# Reading a Nanobody Interface on a Sodium Pump Subunit

The surface at stake is a compact patch where short helical stretches meet two loops. It offers greasy and aromatic side chains, one prominent lysine and one nearby acid. The target is the beta subunit of the sodium/potassium-transporting ATPase from Digenea, possibly a single domain of it, and the binder is a nanobody. Every structure here is a computed model, and whether an edit helps, harms or leaves binding alone is likewise a computed judgement, not a measurement.

Target sequence: MKLLFYFVILHDFPTLTGKSSQLKMNPGISVVPTPSVLTSLVHIRVADPVSYSALVDETAAFLSHYQSHTSGGMFANCEDLPGFLNPRRSCRFNLDASGPCNLKNGFGYFRGQPCFAVKLNRIYGWLPSPISNSTGVRLKCEGLTETDVAYLGKVCYYDMDSLRHHNAMEPPLNWCDRDFGVFHSMFYPFLNQANYHSPIVFVQFRAPKRYVVIWIKCYALANNIEVNIDRNEGSMVFQILVD

Starting nanobody: QVQLVESGGGLVQAGGSLRLSCAASGRNFIIFYMGWFRQAQGKEREFVATIDLDDGKTYYTNSVKGRFTISRDDATNTVYLQMNSLKPEDTAIYYCAALRFGPEPFSSPEKFYRYWGQGTQVTVSS

A model of the two together, with the target as the first chain:
């Protein structure tokens, strides 16, 4: 009874509230490290750790918010629980889901394979409506133009689903065998829970062309997200330069 | 910031032994590698040994393999370099260095080592 009531109420909550709530059902996208406000550029000099150290430190500082908190935490290990049994508890995001995108690897910067942490901005009470066959909101990042697609090369996505896939066998499976990421539905809705973890998709560009500026669009795919690249609705655009 | 303090250098006869220590201290920092470089008079600084603080793997330059051993004490954040069968060509200033992240600890350019000690002199007499 509580599970059926919970799913029905929370699933319909964003669509049943007033018009302003529905108009705000289009979550924005944030990327860490944050591109320059003036230029939208992330500049990476592979052989010069001073040139990118601030970006690595920004990413590490952001991820430090995902460390365990022991006092009064209301985290659920949703890997052990069926669905959303308690809407007052939040699912713990396991940072092992970052795969190769970790501090020891410098988030890929010293290899010219930069990682970015991507998340959806919080909307109180918002529930995703996944497209068919999806466990959550899909994320896709690709070159803005056909030239940028050619320059960007292979894009890898690391998230909770890729962690499960990697660990499903011994020896571990390949981290990067999908062409999209997933913000898993189990992290929704945000209800102002203490120590809430927004799910992260880590995006890594495995072989971007060096010495050219590459324009990148990232966008979220779900039945209740409207994407407009020009207005950054359900999307964002930024640039990278890997020297 | 991380601070590195070396100790244990000195004068020793050829064939003798010395143990260098490097204590790391600081706040809000994760270091994945600690190791040793050395610089002989009039020469470029060269890699000696490093230890991966995450998995315990060790790396050595060829001229010291079998004679030098790097180890760690996680309780005190201290790394040791045990130098046995010392030769006159081991005479150098030995620097402790820490690598926060980099491509390969053995082959990483020294500019990737973000933190350095002041150095300690090791002199091996014939």
């Amino acid at each position: 009874m509580k599970l059926l009531f919970y799913f029905v109420i929370l699933h319909d909550f964003p669509t049943l509230t007033g018009k302003s709530s529905q108009l705000k059902m289009n979550p924005g996208i944030s990327v860490v490290p944050t591109p320059s406000v003036l230029t939208s550029l992330v500049h990476i000099r592979v052989a010069d750790p001073v040139s990118y150290s601030a970006l690595v430190d920004e990413t590490a500082a952001f991820l430090s918010h995902y460390q365990s908190h022991t006092s009064g935490g209301m985290f659920a290990n949703c890997e052990d629980l069926p669905g959303f049994l308690n809407p007052r508890r939040s699912c713990r995001f396991n940072l092992d889901a970052s795969g190769p995108c970790n501090l020891k690897n410098g988030f890929g910067y010293f290899r010219g394979q930069p990682c970015f942490a991507v998340k959806l901005n919080r909307i109180y009470g918002w529930l995703p409506s996944p497209i068919s066959n999806s466990t959550g909101v899909r994320l896709k990042c690709e070159g803005l133009t056909e030239t940028d697609v050619a320059y960007l090369g292979k894009v890898c996505y690391y998230d909770m689903d890729s962690l499960r896939h990697h660990n499903a066998m011994e020896p571990p499976l390949n981290w990067c065998d999908r062409d999209f990421g997933v913000f898993h539905s189990m992290f929704y809705p945000f209800l102002n829970q203490a120590n809430y973890h927004s799910p992260i998709v880590f995006v890594q560009f495995r072989a971007p062309k060096r010495y050219v500026v590459i324009w990148i669009k990232c966008y979220a795919l779900a039945n209740n997200i409207e994407v407009n690249i020009d207005r950054n609705e359900g999307s964002m655009v930024f640039q990278i330069l890997v020297d | 910031q991380v601070q590195l303090v070396e100790s244990g250098g000195g004068l020793v006869q050829a064939g003798g032994s010395l143990r260098l220590s490097c204590a790391a201290s600081g706040r809000n920092f994760i270091i994945f590698y600690m190791g040793w470089f050395r610089q002989a008079q009039g020469k470029e600084r060269e890699f000696v040994a490093t230890i991966d603080l995450d998995d315990g793997k060790t790396y050595y330059t060829n001229s010291v393999k079998g004679r030098f051993t790097i180890s760690r004490d996680d309780a005190t954040n201290t790394v040791y370099l045990q130098m046995n069968s010392l030769k006159p060509e081991d005479t150098a200033i030995y620097y402790c260095a820490a690598l926060r992240f980099g491509p390969e600890p053995f082959s990483s350019p020294e500019k990737f080592y973000r933190y350095w000690g002041q150095g300690t002199q090791v002199t091996v007499s014939s």

Residues are numbered sequentially along each chain shown, not by an antibody scheme. On the target, the helical residues are P49, Y52, S53, V56, D57 and F110, and the loops supply V46, A47, L103, K104, N105 and G106.

In the starting model, binder CDR1 lays I30 and F32 against target L103, with F32 and Y33 also against K104. CDR2 sends D52 and D54 to K104 as salt bridges. CDR3 does the rest: R100 pairs with D57, F101 nestles among Y52, V56, L103, G106 and F110, P103 touches F110, K111 hydrogen-bonds to the backbone of A47, and F112 rests on P49. Each mutant below is compared with the parent, the best design so far.

## 1. D54G and P103G

Problem: D54 is in CDR2 and P103 in CDR3, and both become glycine. I would like to ask, if you don't mind, whether D54G with P103G is bad news for the binder's predicted binding.

Solution: Yes, it is predicted to be bad news, so the parent stays. D54 had a salt bridge to target K104, and P103 a contact with F110. The model finds no dependable placement for the mutant, so its new contacts can't be read. Glycine has no side chain to replace either interaction, which probably contributes, though the two losses can't be separated.

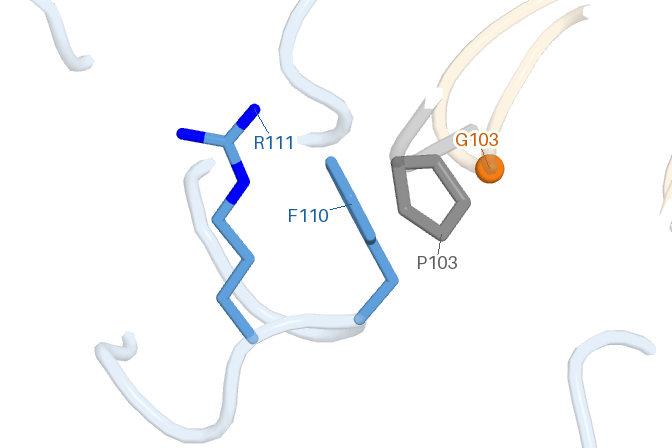
P103G beside target residues F110 and R111, with the old side chain in gray, the new one in orange and the target in blue. Only one of the repeated predictions is pictured each time, with dashes for its possible hydrogen bonds; the text counts only contacts that most of the models share.

## 2. L99K and F101Y

Problem: Both edits fall in CDR3. One swaps a greasy residue for a charged one, and the other adds a hydroxyl to an aromatic ring. Is this mutant an improvement over the parent for binding the target?

Solution: Yes, a predicted improvement, and both edits carry forward. Position 99 has no steady target contact before or after. Y101 keeps V56, G106 and F110 but no longer registers against Y52 or L103. Meanwhile binder K111 gains P49 and F112 gains F110. Those neighbouring gains may outweigh what Y101 gives up, but the pair was tested together, so neither edit earns the credit alone.

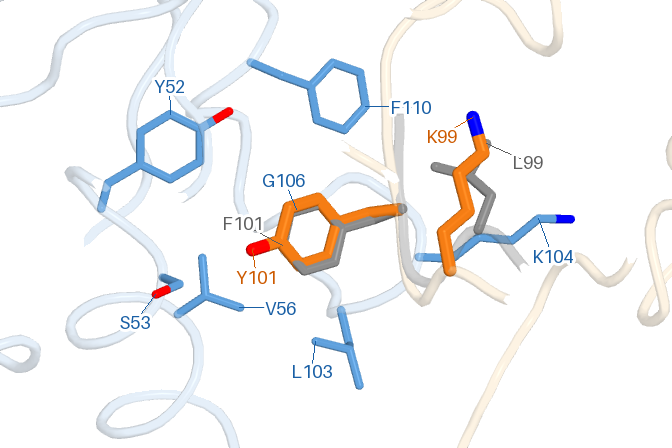
F101Y and L99K, with target residues Y52, V56, L103, G106 and F110 among those drawn.

## 3. R100I and R114S

Problem: Two CDR3 arginines lose their charge, one to a greasy side chain and one to a small polar one. Does the double edit favour predicted binding or disfavour it?

Solution: Neither, it seems; the prediction is about level, and the parent stays. Both arginines had salt bridges to target D57, and both bridges go. I100 keeps the contact with L103 that R100 also made, while S114 touches nothing steadily. The inference is that the charge pairs with D57 add little net benefit in this model.

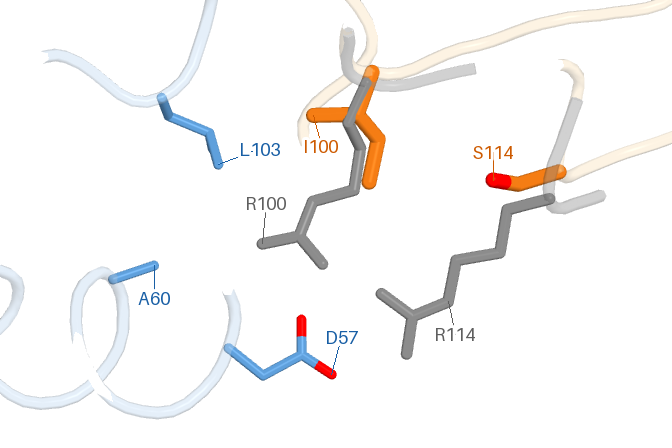
R100I and R114S near target residues D57, A60 and L103.

## 4. Y33N and D52T

Problem: Y33 sits in CDR1 and D52 in CDR2. The edits remove an aromatic ring and a negative charge. Say whether they hurt or help the binder's predicted binding to the target.

Solution: They hurt, by a large predicted margin, and the parent stays. Y33 lay against target K104, and D52 formed a salt bridge with the same lysine. The mutant has no trustworthy pose. Neither asparagine nor threonine supplies a ring or a negative charge, so K104 has probably lost two partners at once.

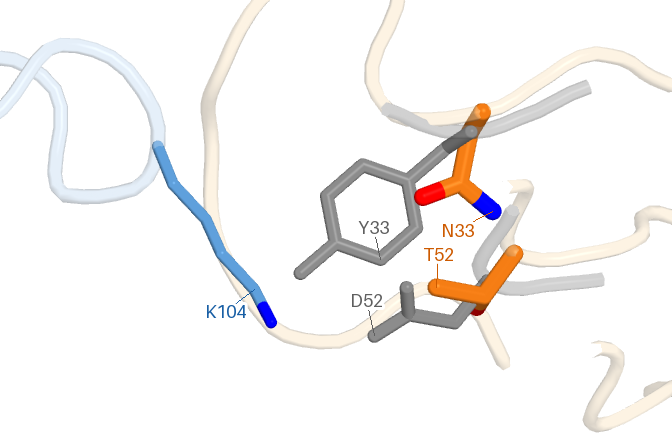
D52T and Y33N around target residue K104.

## 5. D55N and R100S

Problem: D55, in CDR2, gives up its charge, and R100, in CDR3, becomes a small serine. I wonder if you could help me understand the effect of this pair on how well the binder is predicted to recognise the target.

Solution: Recognition is predicted to improve, and both edits join the parent. D55 had no steady contact; N55 just grazes target K104. S100 gives up the salt bridge to D57 yet still touches L103. As with the previous change at position 100, the bridge looks expendable, but the gain can't be assigned to either edit.

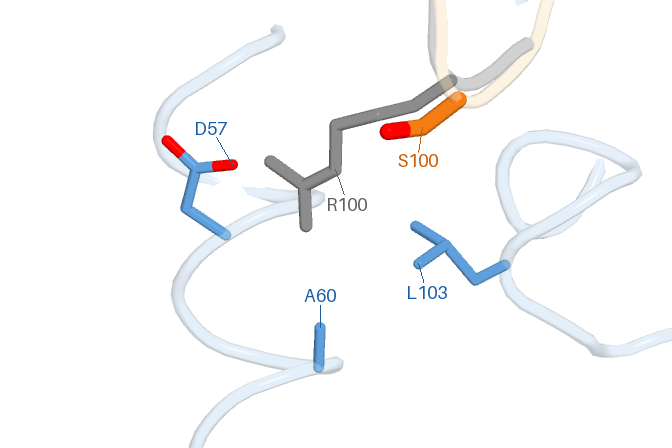
R100S near target residues D57, A60 and L103.

## 6. Y101V and F112E

Problem: Two CDR3 aromatics go, one to a smaller greasy side chain and one to an acid. I would like to ask whether that is bad news for predicted binding.

Solution: Yes, very bad news by prediction, and the parent stays. Y101 touched target V56, L103, K104, G106 and F110, while F112 covered P49 and F110. No reliable pose replaces them. Valine is too small to span what tyrosine covered, and glutamate would bring charge to a greasy spot; either could plausibly do harm.

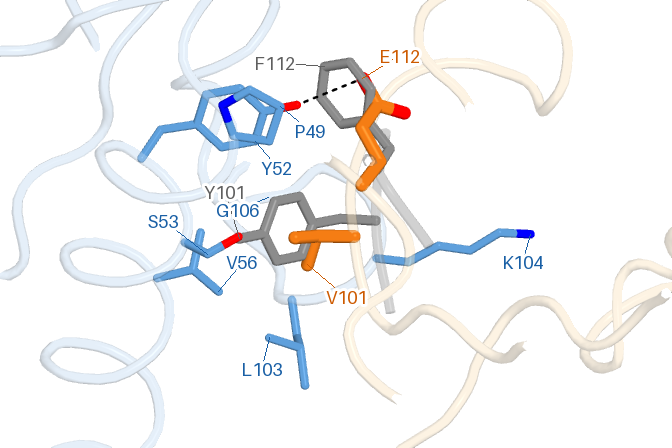
Y101V and F112E, with target residues P49, V56, L103 and K104 among those drawn.

## 7. F32K and F112T

Problem: F32, in CDR1, becomes a lysine, and F112, in CDR3, becomes a threonine. Is this mutant a predicted improvement over the parent?

Solution: No, it's a large step backward in the prediction, and the parent stays. F32 had contacts with target L103 and K104, and F112 with P49 and F110. The mutant's own pose is too uncertain to interpret. A lysine facing K104 would set like charges against each other, a likely part of the problem.

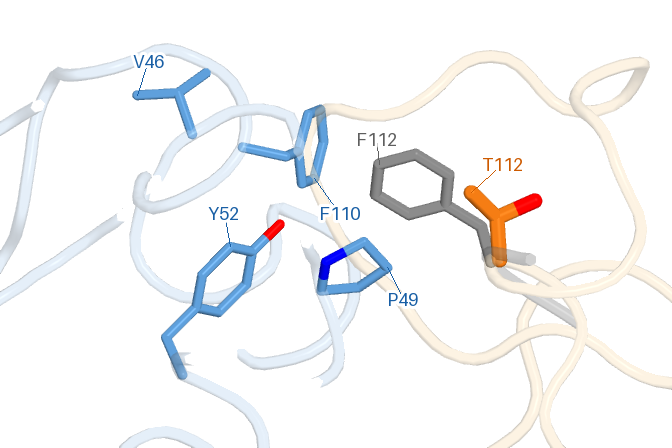
F112T laid onto the earlier design's pose, near target residues V46, P49, Y52 and F110.

## 8. I30L and P103R

Problem: I30, in CDR1, changes to its close relative leucine, while P103, in CDR3, becomes a long charged arginine. Does the pair favour predicted binding or disfavour it?

Solution: It disfavours it, and the parent stays. L30 makes only a faint contact with target L103, where I30 had a firm one. R103 still reaches F110. Nearby, Y101 picks up Y52 but lets go of L103. Weaker cover of L103 is a reasonable suspect, though the arginine may share the blame.

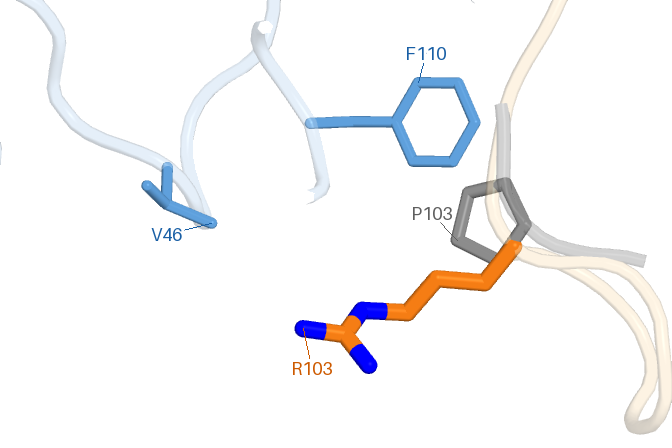
P103R beside target residues V46 and F110.

## 9. F32L and Y33L

Problem: Two neighbouring CDR1 aromatics both become leucine, staying greasy but losing their rings. Say whether this hurts or helps predicted binding.

Solution: It hurts, and the predicted drop is large, so the parent stays. F32 touched target L103 and K104, and Y33 touched K104. The mutant has no pose worth reading. Aromatic rings can sit favourably against a lysine in a way leucine can't, which may explain the loss.

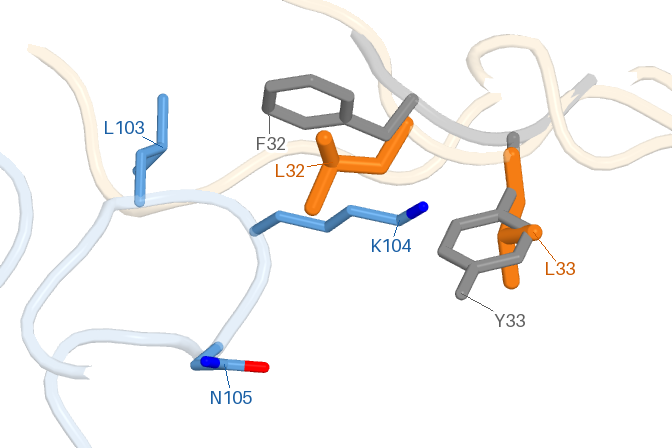
F32L and Y33L laid onto the earlier design's pose, near target residues L103, K104 and N105.

## 10. Y33Q and S100V

Problem: Y33, in CDR1, becomes a polar glutamine, and S100, in CDR3, a greasy valine. How do these edits affect predicted recognition of the target?

Solution: Recognition is predicted to suffer, and the parent stays. Q33 loses the steady contact with target K104, while V100 keeps the one with L103. Y101 again trades L103 for Y52. The missing ring at position 33 is the simplest explanation, though not a proven one.

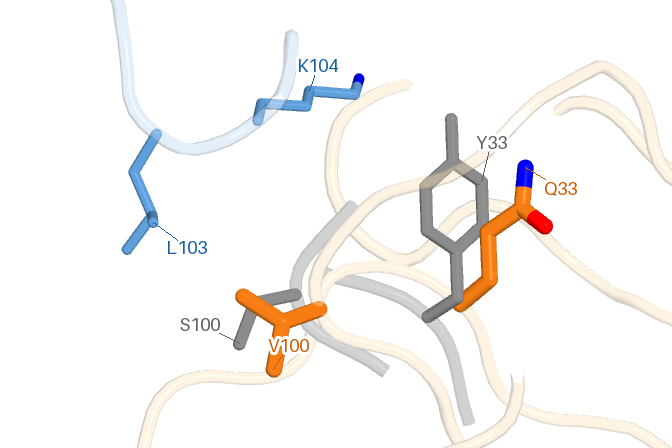
S100V and Y33Q near target residues L103 and K104.

## 11. N28T

Problem: This single edit, in CDR1, swaps one polar side chain for another. I would like to ask, if you don't mind, whether it is bad news for predicted binding.

Solution: No, it's good news by prediction, and T28 carries forward. Neither N28 nor T28 has a steady target contact. The one recorded change is at Y101, which adds Y52 to its contacts. Because the edit stands alone, the gain belongs to it, but the contacts don't show how it works.

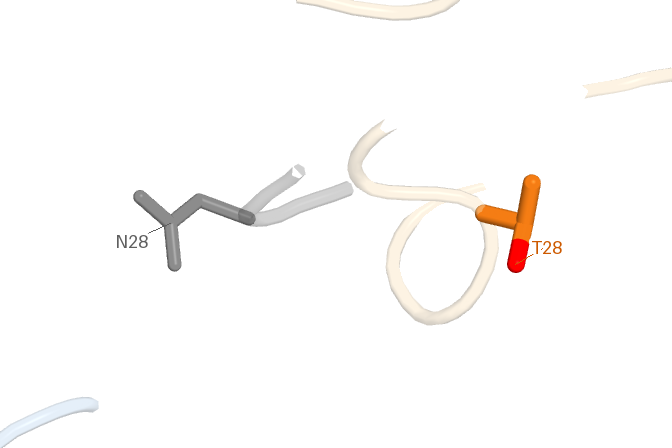
N28T, with the old binder laid onto the new pose and no target residue close enough to draw.

## 12. F32L and F112W

Problem: In CDR1, F32 loses its ring; in CDR3, F112 takes on a larger one. Is the mutant a predicted improvement over the parent?

Solution: No, it's a predicted step backward, and the parent stays. L32 still touches target L103 and K104, and W112 still touches P49 and F110. What disappears is P103's contact with F110. Tryptophan's extra bulk may crowd that corner, but the leucine could matter too.

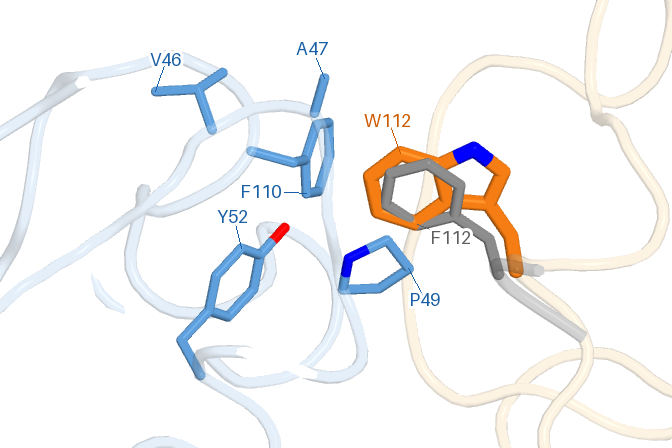
F112W near target residues V46, A47, P49, Y52 and F110.

## 13. Y33W and P103H

Problem: Y33, in CDR1, becomes a bigger aromatic, and P103, in CDR3, becomes histidine. Does this favour predicted binding or disfavour it?

Solution: It disfavours it strongly in the prediction, and the parent stays. W33 only grazes target K104, where Y33 had a firm contact. H103 keeps F110. Aromaticity alone evidently doesn't secure position 33; tryptophan's size may fit poorly there.

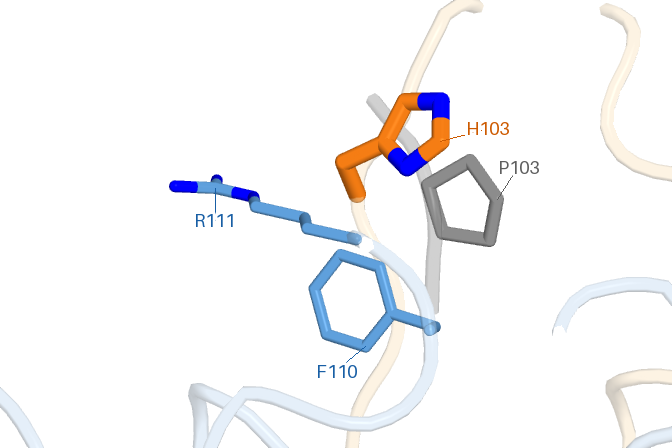
P103H beside target residues F110 and R111.

## 14. D54G and P103K

Problem: D54G returns in CDR2, now paired with a lysine at CDR3 position 103. Say whether the pair hurts or helps predicted binding.

Solution: It hurts, with a large predicted loss, and the parent stays. D54 both touched target K104 and formed a salt bridge with it, and P103 met F110. No dependable pose emerges for the mutant. Removing an acid that faces a lysine is the likeliest cost, though P103K can't be cleared.

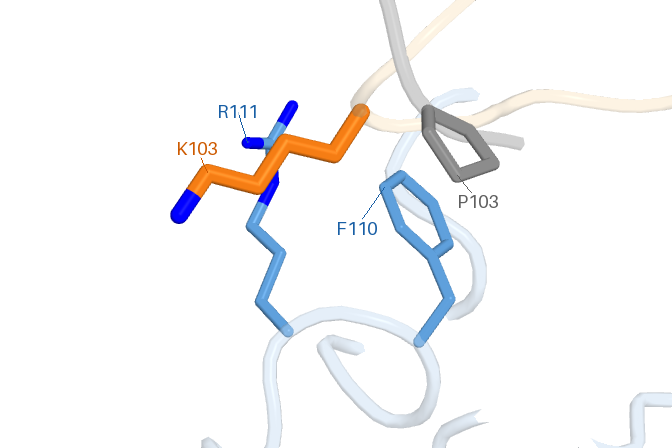
P103K laid onto the earlier design's pose, beside target residues F110 and R111.

## 15. P103Y and F112I

Problem: Both edits are in CDR3: compact P103 becomes a large aromatic, and F112 becomes a greasy side chain without a ring. What happens to predicted recognition of the target?

Solution: Recognition is predicted to suffer badly, and the parent stays. P103 touched target F110, and F112 touched P49 and F110. The mutant's pose can't be trusted. Isoleucine keeps the greasiness but not the flat ring, and tyrosine adds bulk; either may upset the packing.

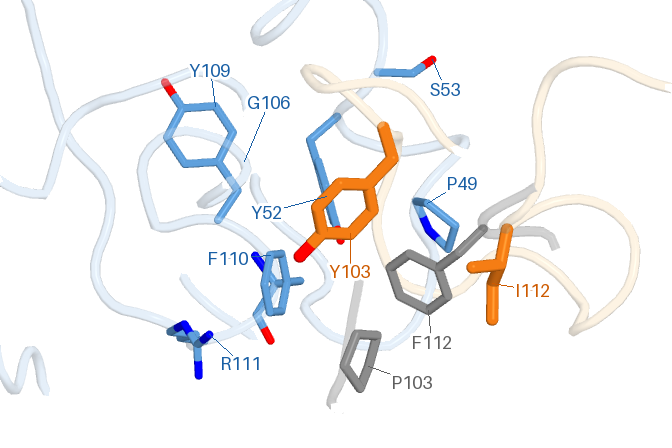
F112I and P103Y laid onto the earlier design's pose, with target residues P49, Y52, F110 and R111 among those drawn.

## The final design

The best design is the parent left standing after N28T. It carries N28T, D55N, L99K, R100S and F101Y, and is predicted to bind far better than the start.

Final nanobody: QVQLVESGGGLVQAGGSLRLSCAASGRTFIIFYMGWFRQAQGKEREFVATIDLDNGKTYYTNSVKGRFTISRDDATNTVYLQMNSLKPEDTAIYYCAAKSYGPEPFSSPEKFYRYWGQGTQVTVSS

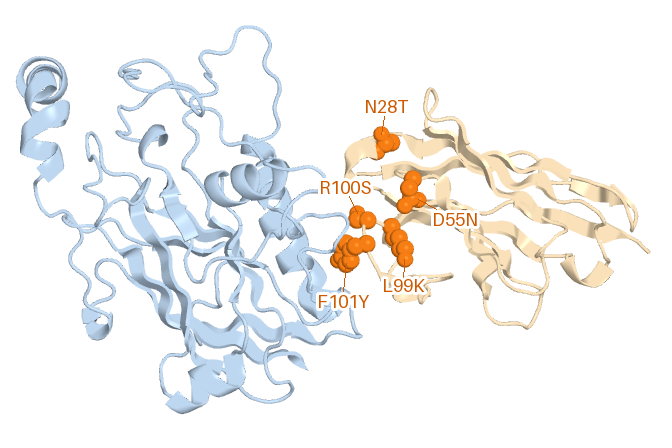
The whole final complex, with the target in pale blue, the binder in pale orange and the side chains that differ from the start as orange spheres.

## What this target wants from a binder

The predictions favor surrounding target K104 with acids and aromatic rings. D52 and D54 supply the negative charge, and every mutant that lost one of them fared worse, always alongside another edit. Y33 looks particular: asparagine, leucine, glutamine and tryptophan all appeared in losing pairs. F32 is best left as phenylalanine, and lysine there is a poor bet beside K104. I30 suits L103, with leucine a doubtful substitute.

Around P49, Y52, V56 and F110, the predictions favor a broad aromatic at 101, where tyrosine serves well, and phenylalanine at 112, where acid, small polar, branched and larger aromatic replacements all came in losing pairs. Proline at 103 also looks worth keeping, since none of its five replacements appeared in a winning mutant.

Position 100 is more forgiving. Its salt bridge to D57 seems dispensable, and small serine works in the final design. K111 reaches A47 and P49 but was never varied, so its importance remains untested. Finally, N28T is a reminder that a residue without direct contact can still shift the prediction.